Substitutions in a minibinder against a Mesorhizobium DUF982 protein

The target is a DUF982 domain-containing protein from unclassified Mesorhizobium.

Target sequence: MVRAIRIGTDNPLRRCCRWAQGVAAMRDEQFDVPVTIESERTGRRLSVTRTVQAASLLVDKWPNEKRGPKYRAALKAMLDAMEQRRAVGTARRAFTAAAKEAHVFVREGQH

Starting binder: GPDLDVEYLIKVRAVNLDNKDLPPRVSASRLEDGSFAIEVELPDGTRAAFRQRPSEGMSFVRPRSNPDVVIQSVPTLIRPPQ

Predicted starting complex, target first:
């Protein structure tokens, strides 16, 4: 479910400093090899090459009925990798497993 | 130039790793440096507050109180109609 908030020009309130402390930097990282998946909605193939791209697919586009144990591991691994707590290749392999679990996996790498 | 005539739509989504969407309650304001101060409350009691610059596009946040939750925040530039 998505919530949308419209923000224009106004005098900002300062409320975030108590809650924002200690947030780790999240970086978009490139995969060691591309992972090609096929969209069930459109039938189109998508080359997944980056951690933010993969995380966005998992959070925003992954059907609920296909969110099994490999999905959970992949999302956790992707977030860990963006926080530099896990190797990007490990996260990419976890994403491949989630794609296989969801029956959307096509291939790794170029042929 | 200032962002005085600029408007954003911020879309926020939250899920837990156990396959549940968590519909968020969201409030946001603009800080003096132009960043968004975003506050999120989830149905499971999880709360998060974070900053996001408009230039950063999509951000992911893991609340320390519940690291099994991820929040996605996507600001999109919009302009008022002329």
């Amino acid at each position: 479910m998505v919530r949308a908030i419209r923000i224009g020009t106004d005098n900002p309130l300062r409320r975030c400093c108590r809650w924002a402390q200690g947030v780790a930097a999240m970086r978009d990282e490139q995969f060691d090899v591309p992972v090609t998946i096929e969209s069930e909605r459109t039938g189109r193939r998508l080359s997944v090459t980056r951690t933010v791209q993969a995380a966005s697919l998992l959070v925003d586009k992954w059907p609920n009925e296909k969110r099994g144990p490999k999905y959970r591991a992949a999302l956790k691994a992707m977030l860990d990798a963006m926080e530099q707590r896990r190797a990007v290749g490990t996260a990419r392999r976890a994403f491949t497993a989630a794609a296989k679990e969801a029956h959307v996996f096509v291939r790794e790498g170029q042929h | 130039g200032p962002d005085l005539d600029v408007e954003y739509l911020i879309k926020v989504r939250a899920v837990n790793l156990d396959n549940k969407d968590l519909p968020p309650r969201v409030s946001a304001s603009r800080l003096e440096d132009g960043s968004f101060a975003i506050e999120v409350e989830l149905p499971d009691g999880t709360r998060a507050a974070f900053r996001q610059r408009p230039s950063e596009g999509m951000s992911f946040v893991r609340p320390r109180s519940n690291p099994d939750v991820v929040i996605q925040s996507v600001p999109t530039l919009i302009r008022p109609p002329q």

Nothing here has been assayed: all structures and effects on binding are a model's predictions.

Design 1. What does M58T do in a binder loop where methionine rests against target S56? Prediction: The design scores above the starting binder and becomes the parent, the sequence that receives further substitutions. Threonine lies against target V52 instead. A short, branched side chain may suit this helical surface better than a long, flexible one.

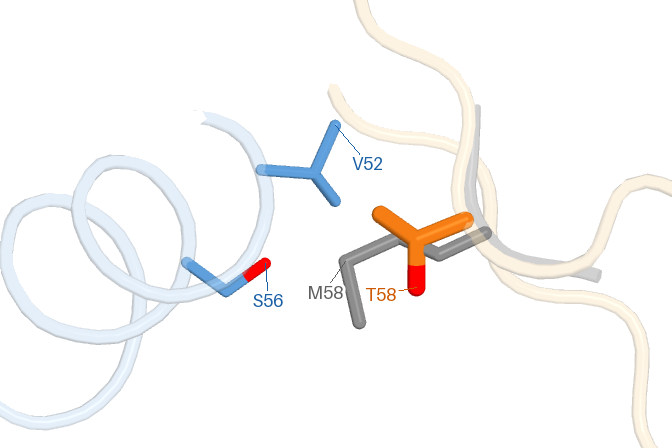
M58T beside target V52 and S56, with the old side chain gray, the new one orange and target residues blue. These views use one predicted model apiece and draw its polar contacts as dashes; the text goes by what most predictions agree on, which may be fewer bonds.

Design 2. Binder D3 grazes target T9, while binder P24 lies against target R3 and hydrogen-bonds to it through the backbone. How do D3H and P24W fare together? Prediction: They score far below the parent. Histidine finds no lasting partner. Tryptophan keeps the R3 contacts and adds target M1 and V2, but binder L17 loses target L75 and K76. The bulky ring may shift the binder, though neither substitution is tested alone.

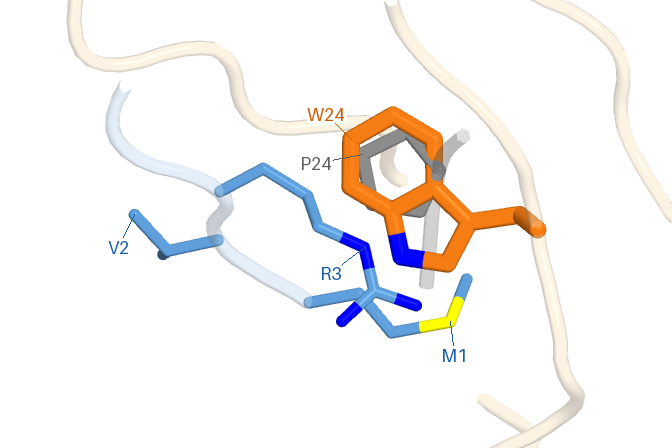
P24W near target M1, V2 and R3, with the old binder laid onto the new pose.

Design 3. What follows from L17Y and V26S, where the loop leucine nestles against target R72, L75 and K76 and the strand valine meets target R3 and I5? Prediction: The calculation disfavors the pair. Tyrosine keeps leucine's partners and reaches target L79, while serine retains only I5. Either crowding at the helix or reduced nonpolar packing on the strand could be responsible.

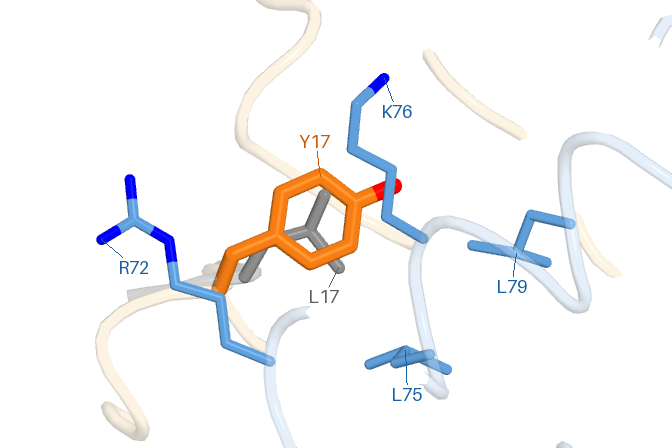
L17Y with target R72, L75, K76 and L79.

Design 4. And L17F alone, replacing the same leucine against target R72, L75 and K76? Prediction: This scores below the parent. Phenylalanine also adds target L79, while binder R62 loses target M26. With no hydroxyl to blame, the result suggests that an aromatic ring fits this site less well than leucine.

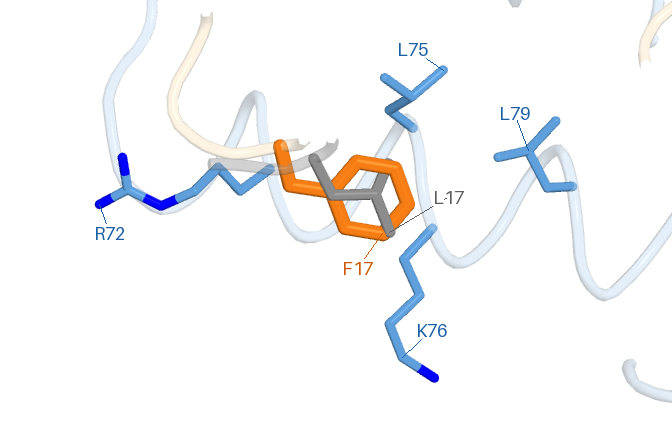
L17F with target R72, L75, K76 and L79.

Design 5. Binder R30, in the second strand, touches target I7 and T9 and hydrogen-bonds to the T9 backbone. What happens when R30E reverses its charge? Prediction: The substitution is disfavored. Glutamate only brushes target I7, G8, T9 and P12. It is shorter than arginine and cannot donate a side-chain hydrogen bond, which probably loosens its hold on this loop.

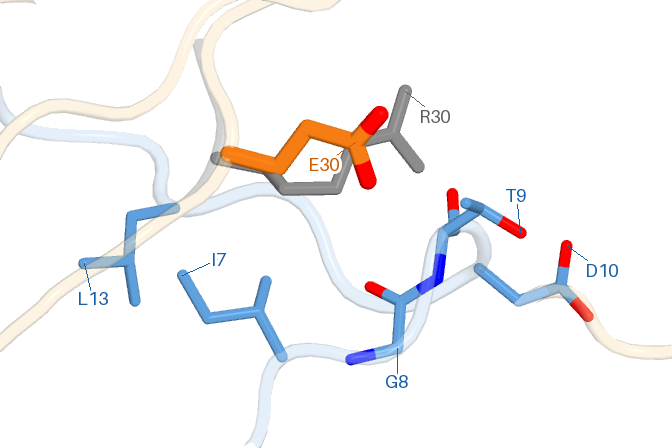
R30E beside target I7, G8, T9, D10 and L13.

Design 6. Binder R13 contacts target V2 and V59 and forms a salt bridge with target D60, close to the positive target R67; binder P24 meets target R3. What comes of R13N with P24F? Prediction: The pair scores above the parent and is carried forward. Asparagine keeps V2 and hydrogen-bonds to the target M1 backbone, phenylalanine preserves the R3 contacts, and binder N19 gains V59. Relief of charge repulsion may outweigh the lost salt bridge, but the credit cannot be divided between the substitutions.

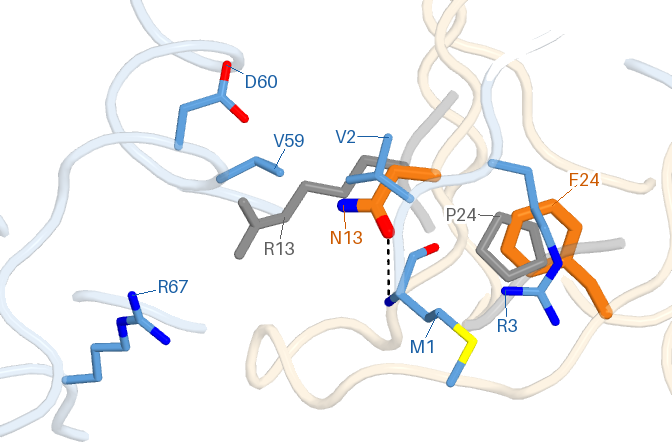
R13N and P24F among target M1, V2, R3, V59, D60 and R67.

Design 7. Does E39L matter, at a third-strand position with no consistent target contact in the parent? Prediction: It scores below the parent. Leucine reaches target W19, but binder L31 and R51 both lose that tryptophan, and L31 also loses target C16. The new nonpolar contact seems to come at the expense of existing ones.

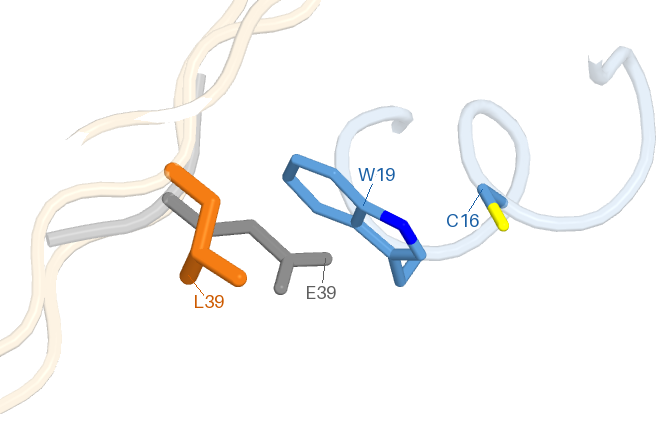
E39L near target C16 and W19.

Design 8. Binder L9 lies over target A4 and R6, and binder R64 touches target G22 and V23, pairing backbones with G22. What is the effect of L9E and R64K? Prediction: The design scores about level with the parent, which stays. Glutamate keeps only A4, while lysine retains arginine's contacts and adds target A24. Both may be tolerated, or their effects may cancel.

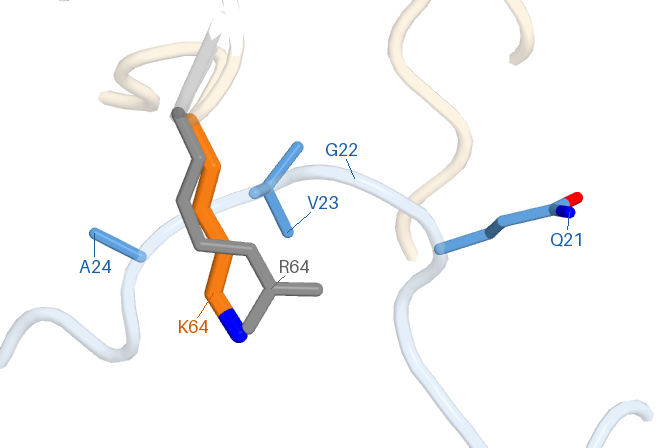
R64K along target Q21, G22, V23 and A24.

Design 9. What about L4F and E39I, given that binder L4 only skims target T9 and binder E39 has no settled partner? Prediction: The calculation disfavors them. Phenylalanine makes no lasting contact, isoleucine meets target W19, and binder R30 loses target I7. The resemblance to E39L suggests that a branched nonpolar residue is a poor fit at binder position 39, although L4F may contribute.

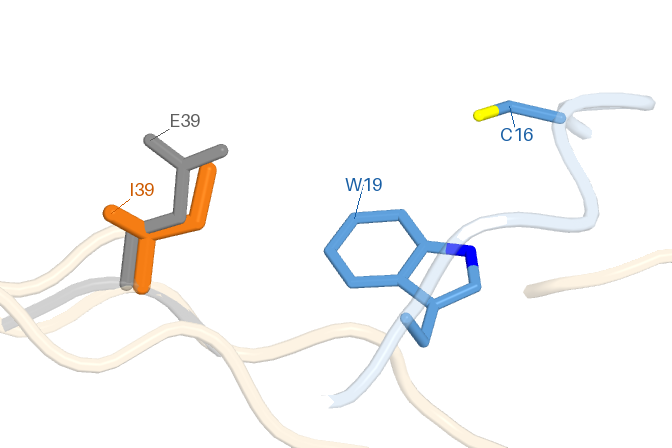
E39I near target C16 and W19.

Design 10. Binder A14 sits at the fringe of target M1, and binder L17 leans on target R72, L75 and K76. Where do A14M and L17S leave the design? Prediction: It falls far below the parent. Methionine gains no stable contact, serine merely grazes R72, and binder Y8 shifts its backbone pairing from target I7 to I5. Losing leucine's nonpolar anchor is a plausible cause, as is added bulk in the first strand.

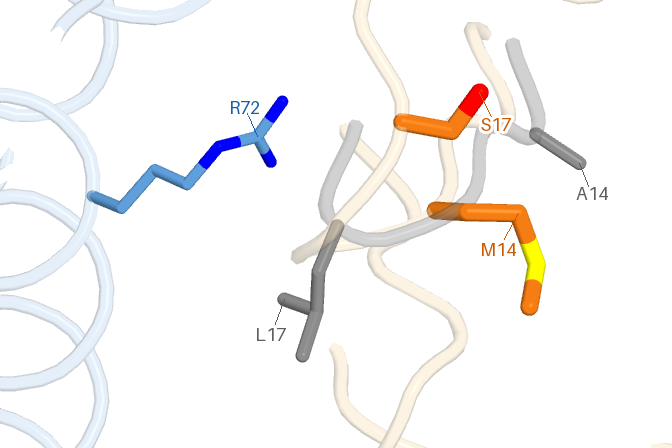
L17S and A14M with target R72, the old binder laid onto the new pose.

Design 11. How does the first strand take K11M and A14I, where lysine touches target V2 and alanine brushes target M1? Prediction: The pair is strongly disfavored. Methionine keeps V2 and adds target A4, and isoleucine pairs backbones with M1. However, binder D18 loses its packing against target R72, and binder N19 lets go of target V59. As with A14M, a larger residue at binder position 14 may disturb the following loop, though neither design isolates that effect.

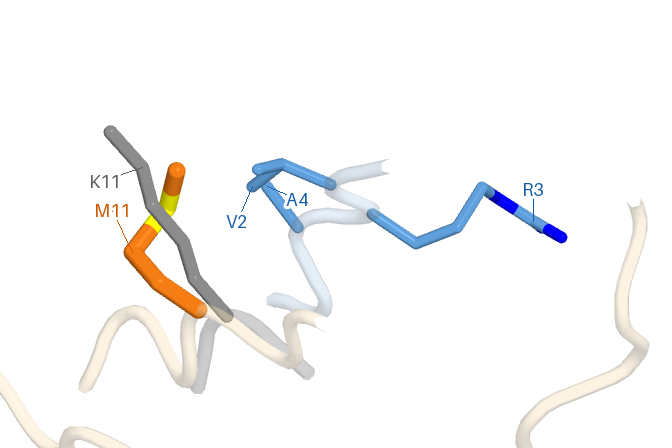
K11M beside target V2, R3 and A4.

Design 12. Binder E7 forms a salt bridge with target R6 and touches G8, near the like-charged target D10. Binder R30 meets target I7 and L13 and pairs backbones with R14. What do E7I and R30Y change? Prediction: The calculation has no clear preference, so the parent remains. Isoleucine lies against R6, while tyrosine covers target T9 and P12 and pairs backbones with L13. These contacts may roughly replace those given up.

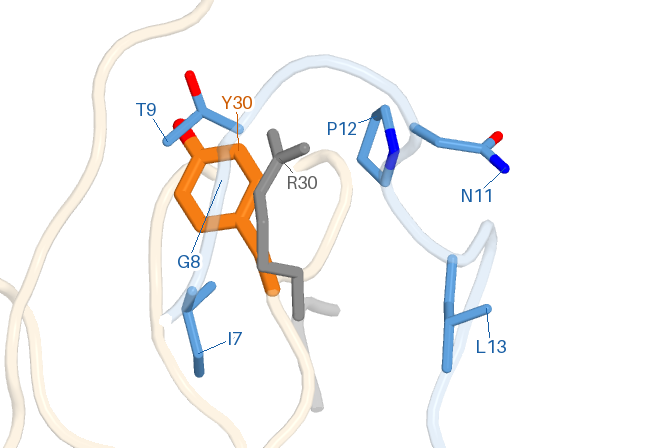
R30Y with target I7, G8, T9, N11, P12 and L13.

Design 13. Binder A28 contacts target I5, and binder R30 engages target I7, L13 and R14. What if the second strand carries A28W and R30V? Prediction: The design scores below the parent. Tryptophan gains no partner beyond I5, and valine scarcely reaches target N11 and L13. Valine, like glutamate, may lack the reach that arginine and tyrosine have here, but A28W could share the cost.

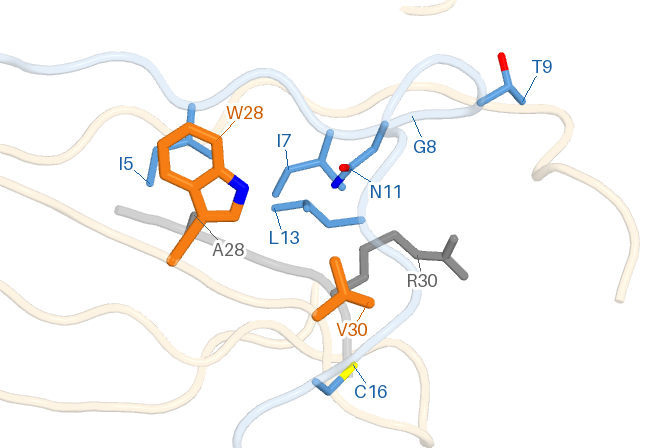
R30V and A28W among target residues including I5, I7, N11 and L13.

Design 14. Binder F50 lightly touches target A20 and V23. Binder R62 lies across target M26 and L79, pairs backbones with A24, and forms salt bridges with D80 and E83. How do F50L and R62I compare with these? Prediction: They score far below the parent. Leucine has no steady partner, and isoleucine keeps M26 and L79 but loses the backbone bond and the salt bridges. Leaving the acidic patch unpaired is the likeliest explanation, although F50L is not separately tested.

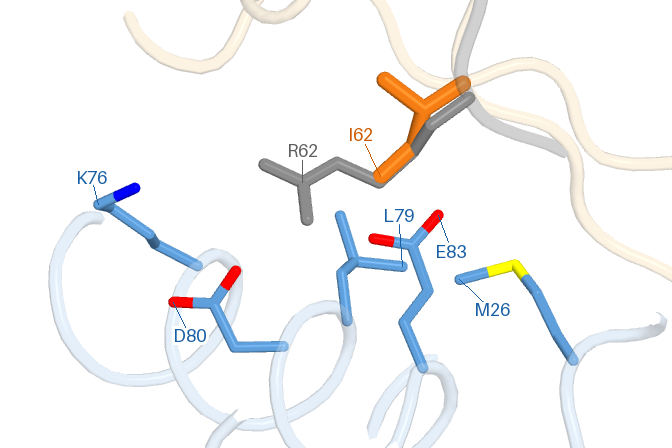
R62I with target M26, K76, L79, D80 and E83.

Design 15. Binder V6 pairs backbones with target T9. Binder N19 touches target V59, R67 and Y71, hydrogen-bonding to Y71 and to the backbone of target L58 and V59. What results from V6A and N19G? Prediction: The calculation favors the pair, making this the new parent. Alanine only skims target I7 and G8, and glycine's backbone hydrogen-bonds to R67. Elsewhere, binder L4 meets target L13 and binder E39 gains a salt bridge with target R14. The local contacts do not explain the gain; smaller residues may let the two loops settle with less strain.

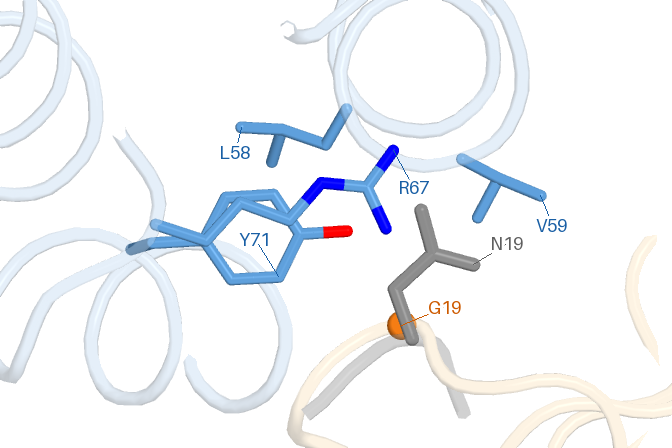
N19G beside target L58, V59, R67 and Y71.

Design 16. Binder E32, in a loop, pairs backbones with target R14 and rests on target R15. What does shortening it by E32D do? Prediction: It scores about the same and is not kept. Aspartate preserves the R14 bond and trades R15 for a hydrogen bond to the target C16 backbone. The unchanged charge and backbone pairing probably matter more than length.

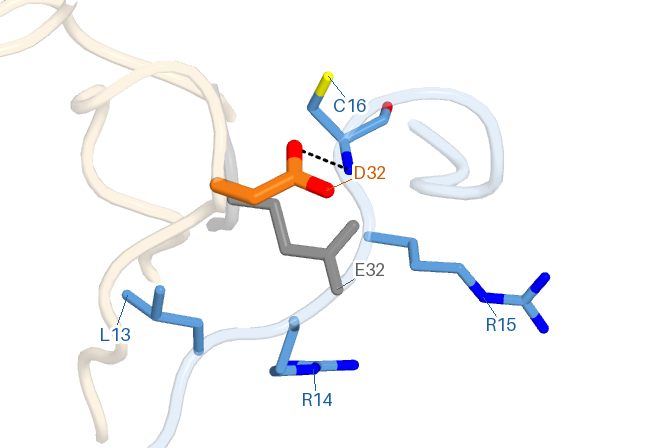
E32D along target L13, R14, R15 and C16.

Design 17. Binder R64 runs along target G22, V23 and A24, bonding to the backbone of the first two, and binder I78 touches target R6. How do R64T and I78L fare? Prediction: They roughly tie with the parent, which is retained. Threonine keeps the G22 backbone pairing and still touches G22 and V23, while leucine takes over the R6 contact. Both appear to preserve what these sites need.

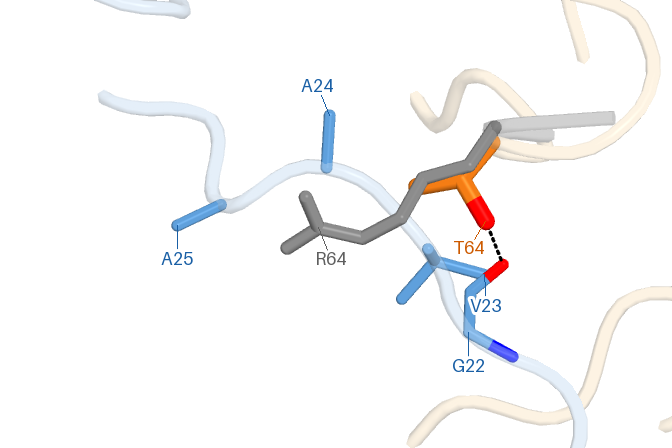
R64T along target G22, V23, A24 and A25.

Design 18. Binder L17 now contacts target R72 and K76, and binder T58 contacts target V52. What happens with L17I and T58I? Prediction: This design is disfavored. Binder I58 keeps V52, but I17 trades R72 for target L79, and binder D18 loses its salt bridge with R72. Branching nearer the backbone may displace the loop at position 17, though T58I cannot be excluded.

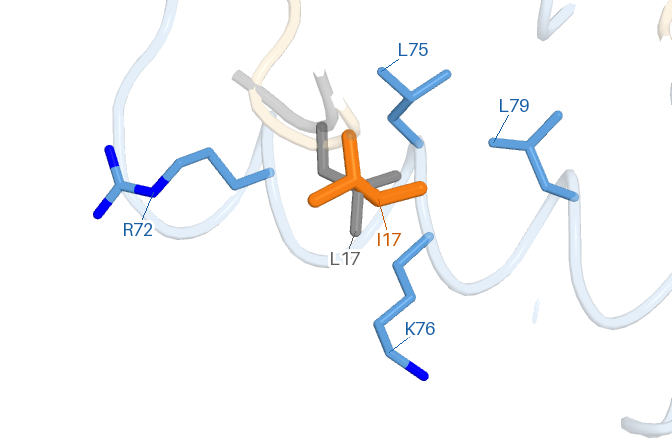
L17I with target R72, L75, K76 and L79.

Design 19. What does R64K do alone, where arginine lies along target G22, V23 and A24? Prediction: It is neither favored nor disfavored, and the parent stands. Lysine keeps that packing and the G22 backbone pairing. The hydrogen bond to V23 disappears, as does the salt bridge from binder E39 to target R14. Together with R64T, this suggests that the backbone does most of the work at position 64.

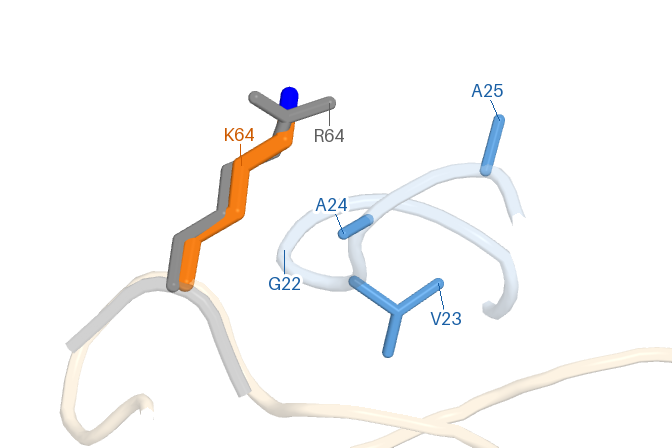
R64K along target G22, V23, A24 and A25.

The best design overall is design 15, carrying V6A, R13N, N19G, P24F and M58T. It scores far above the starting binder, and its interface is predicted with confidence.

Final binder: GPDLDAEYLIKVNAVNLDGKDLPFRVSASRLEDGSFAIEVELPDGTRAAFRQRPSEGTSFVRPRSNPDVVIQSVPTLIRPPQ

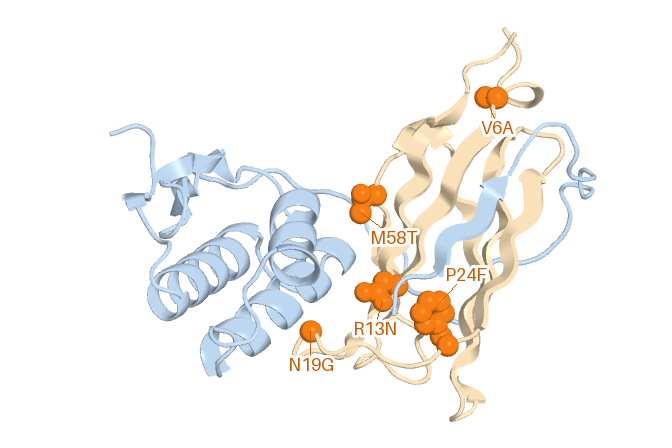
The final complex, with the target pale blue, the binder pale orange and side chains that differ from the start as orange spheres.

What does this target want from a binder? The predictions favor a strand that pairs backbones, through binder Y8, I10 and V12, with target I7, I5 and R3. Against the target's helices, they favor leucine at binder position 17, beside the D18 salt bridge, and probably arginine at 62, facing target D80 and E83. Binder F60, never varied, supplies nonpolar packing, and threonine is preferred to methionine at 58. Along the target's long loop, the predictions favor a far-reaching side chain at binder position 30 and glutamate at 39, whereas 32 and 64 bond through the backbone and tolerate the polar replacements tried. Binder N13 with F24, and A6 with G19, are favored as pairs.

The predictions argue against phenylalanine at binder position 17, glutamate at 30 and leucine at 39. Less certainly, because they appear only in paired substitutions, they also disfavor tyrosine, serine or isoleucine at 17, bulk at 14, tryptophan at 24, valine at 30 and isoleucine at 39 or 62. Several disfavored side chains gain contacts while others in the binder lose theirs, so a substitution is best judged across the whole modelled interface.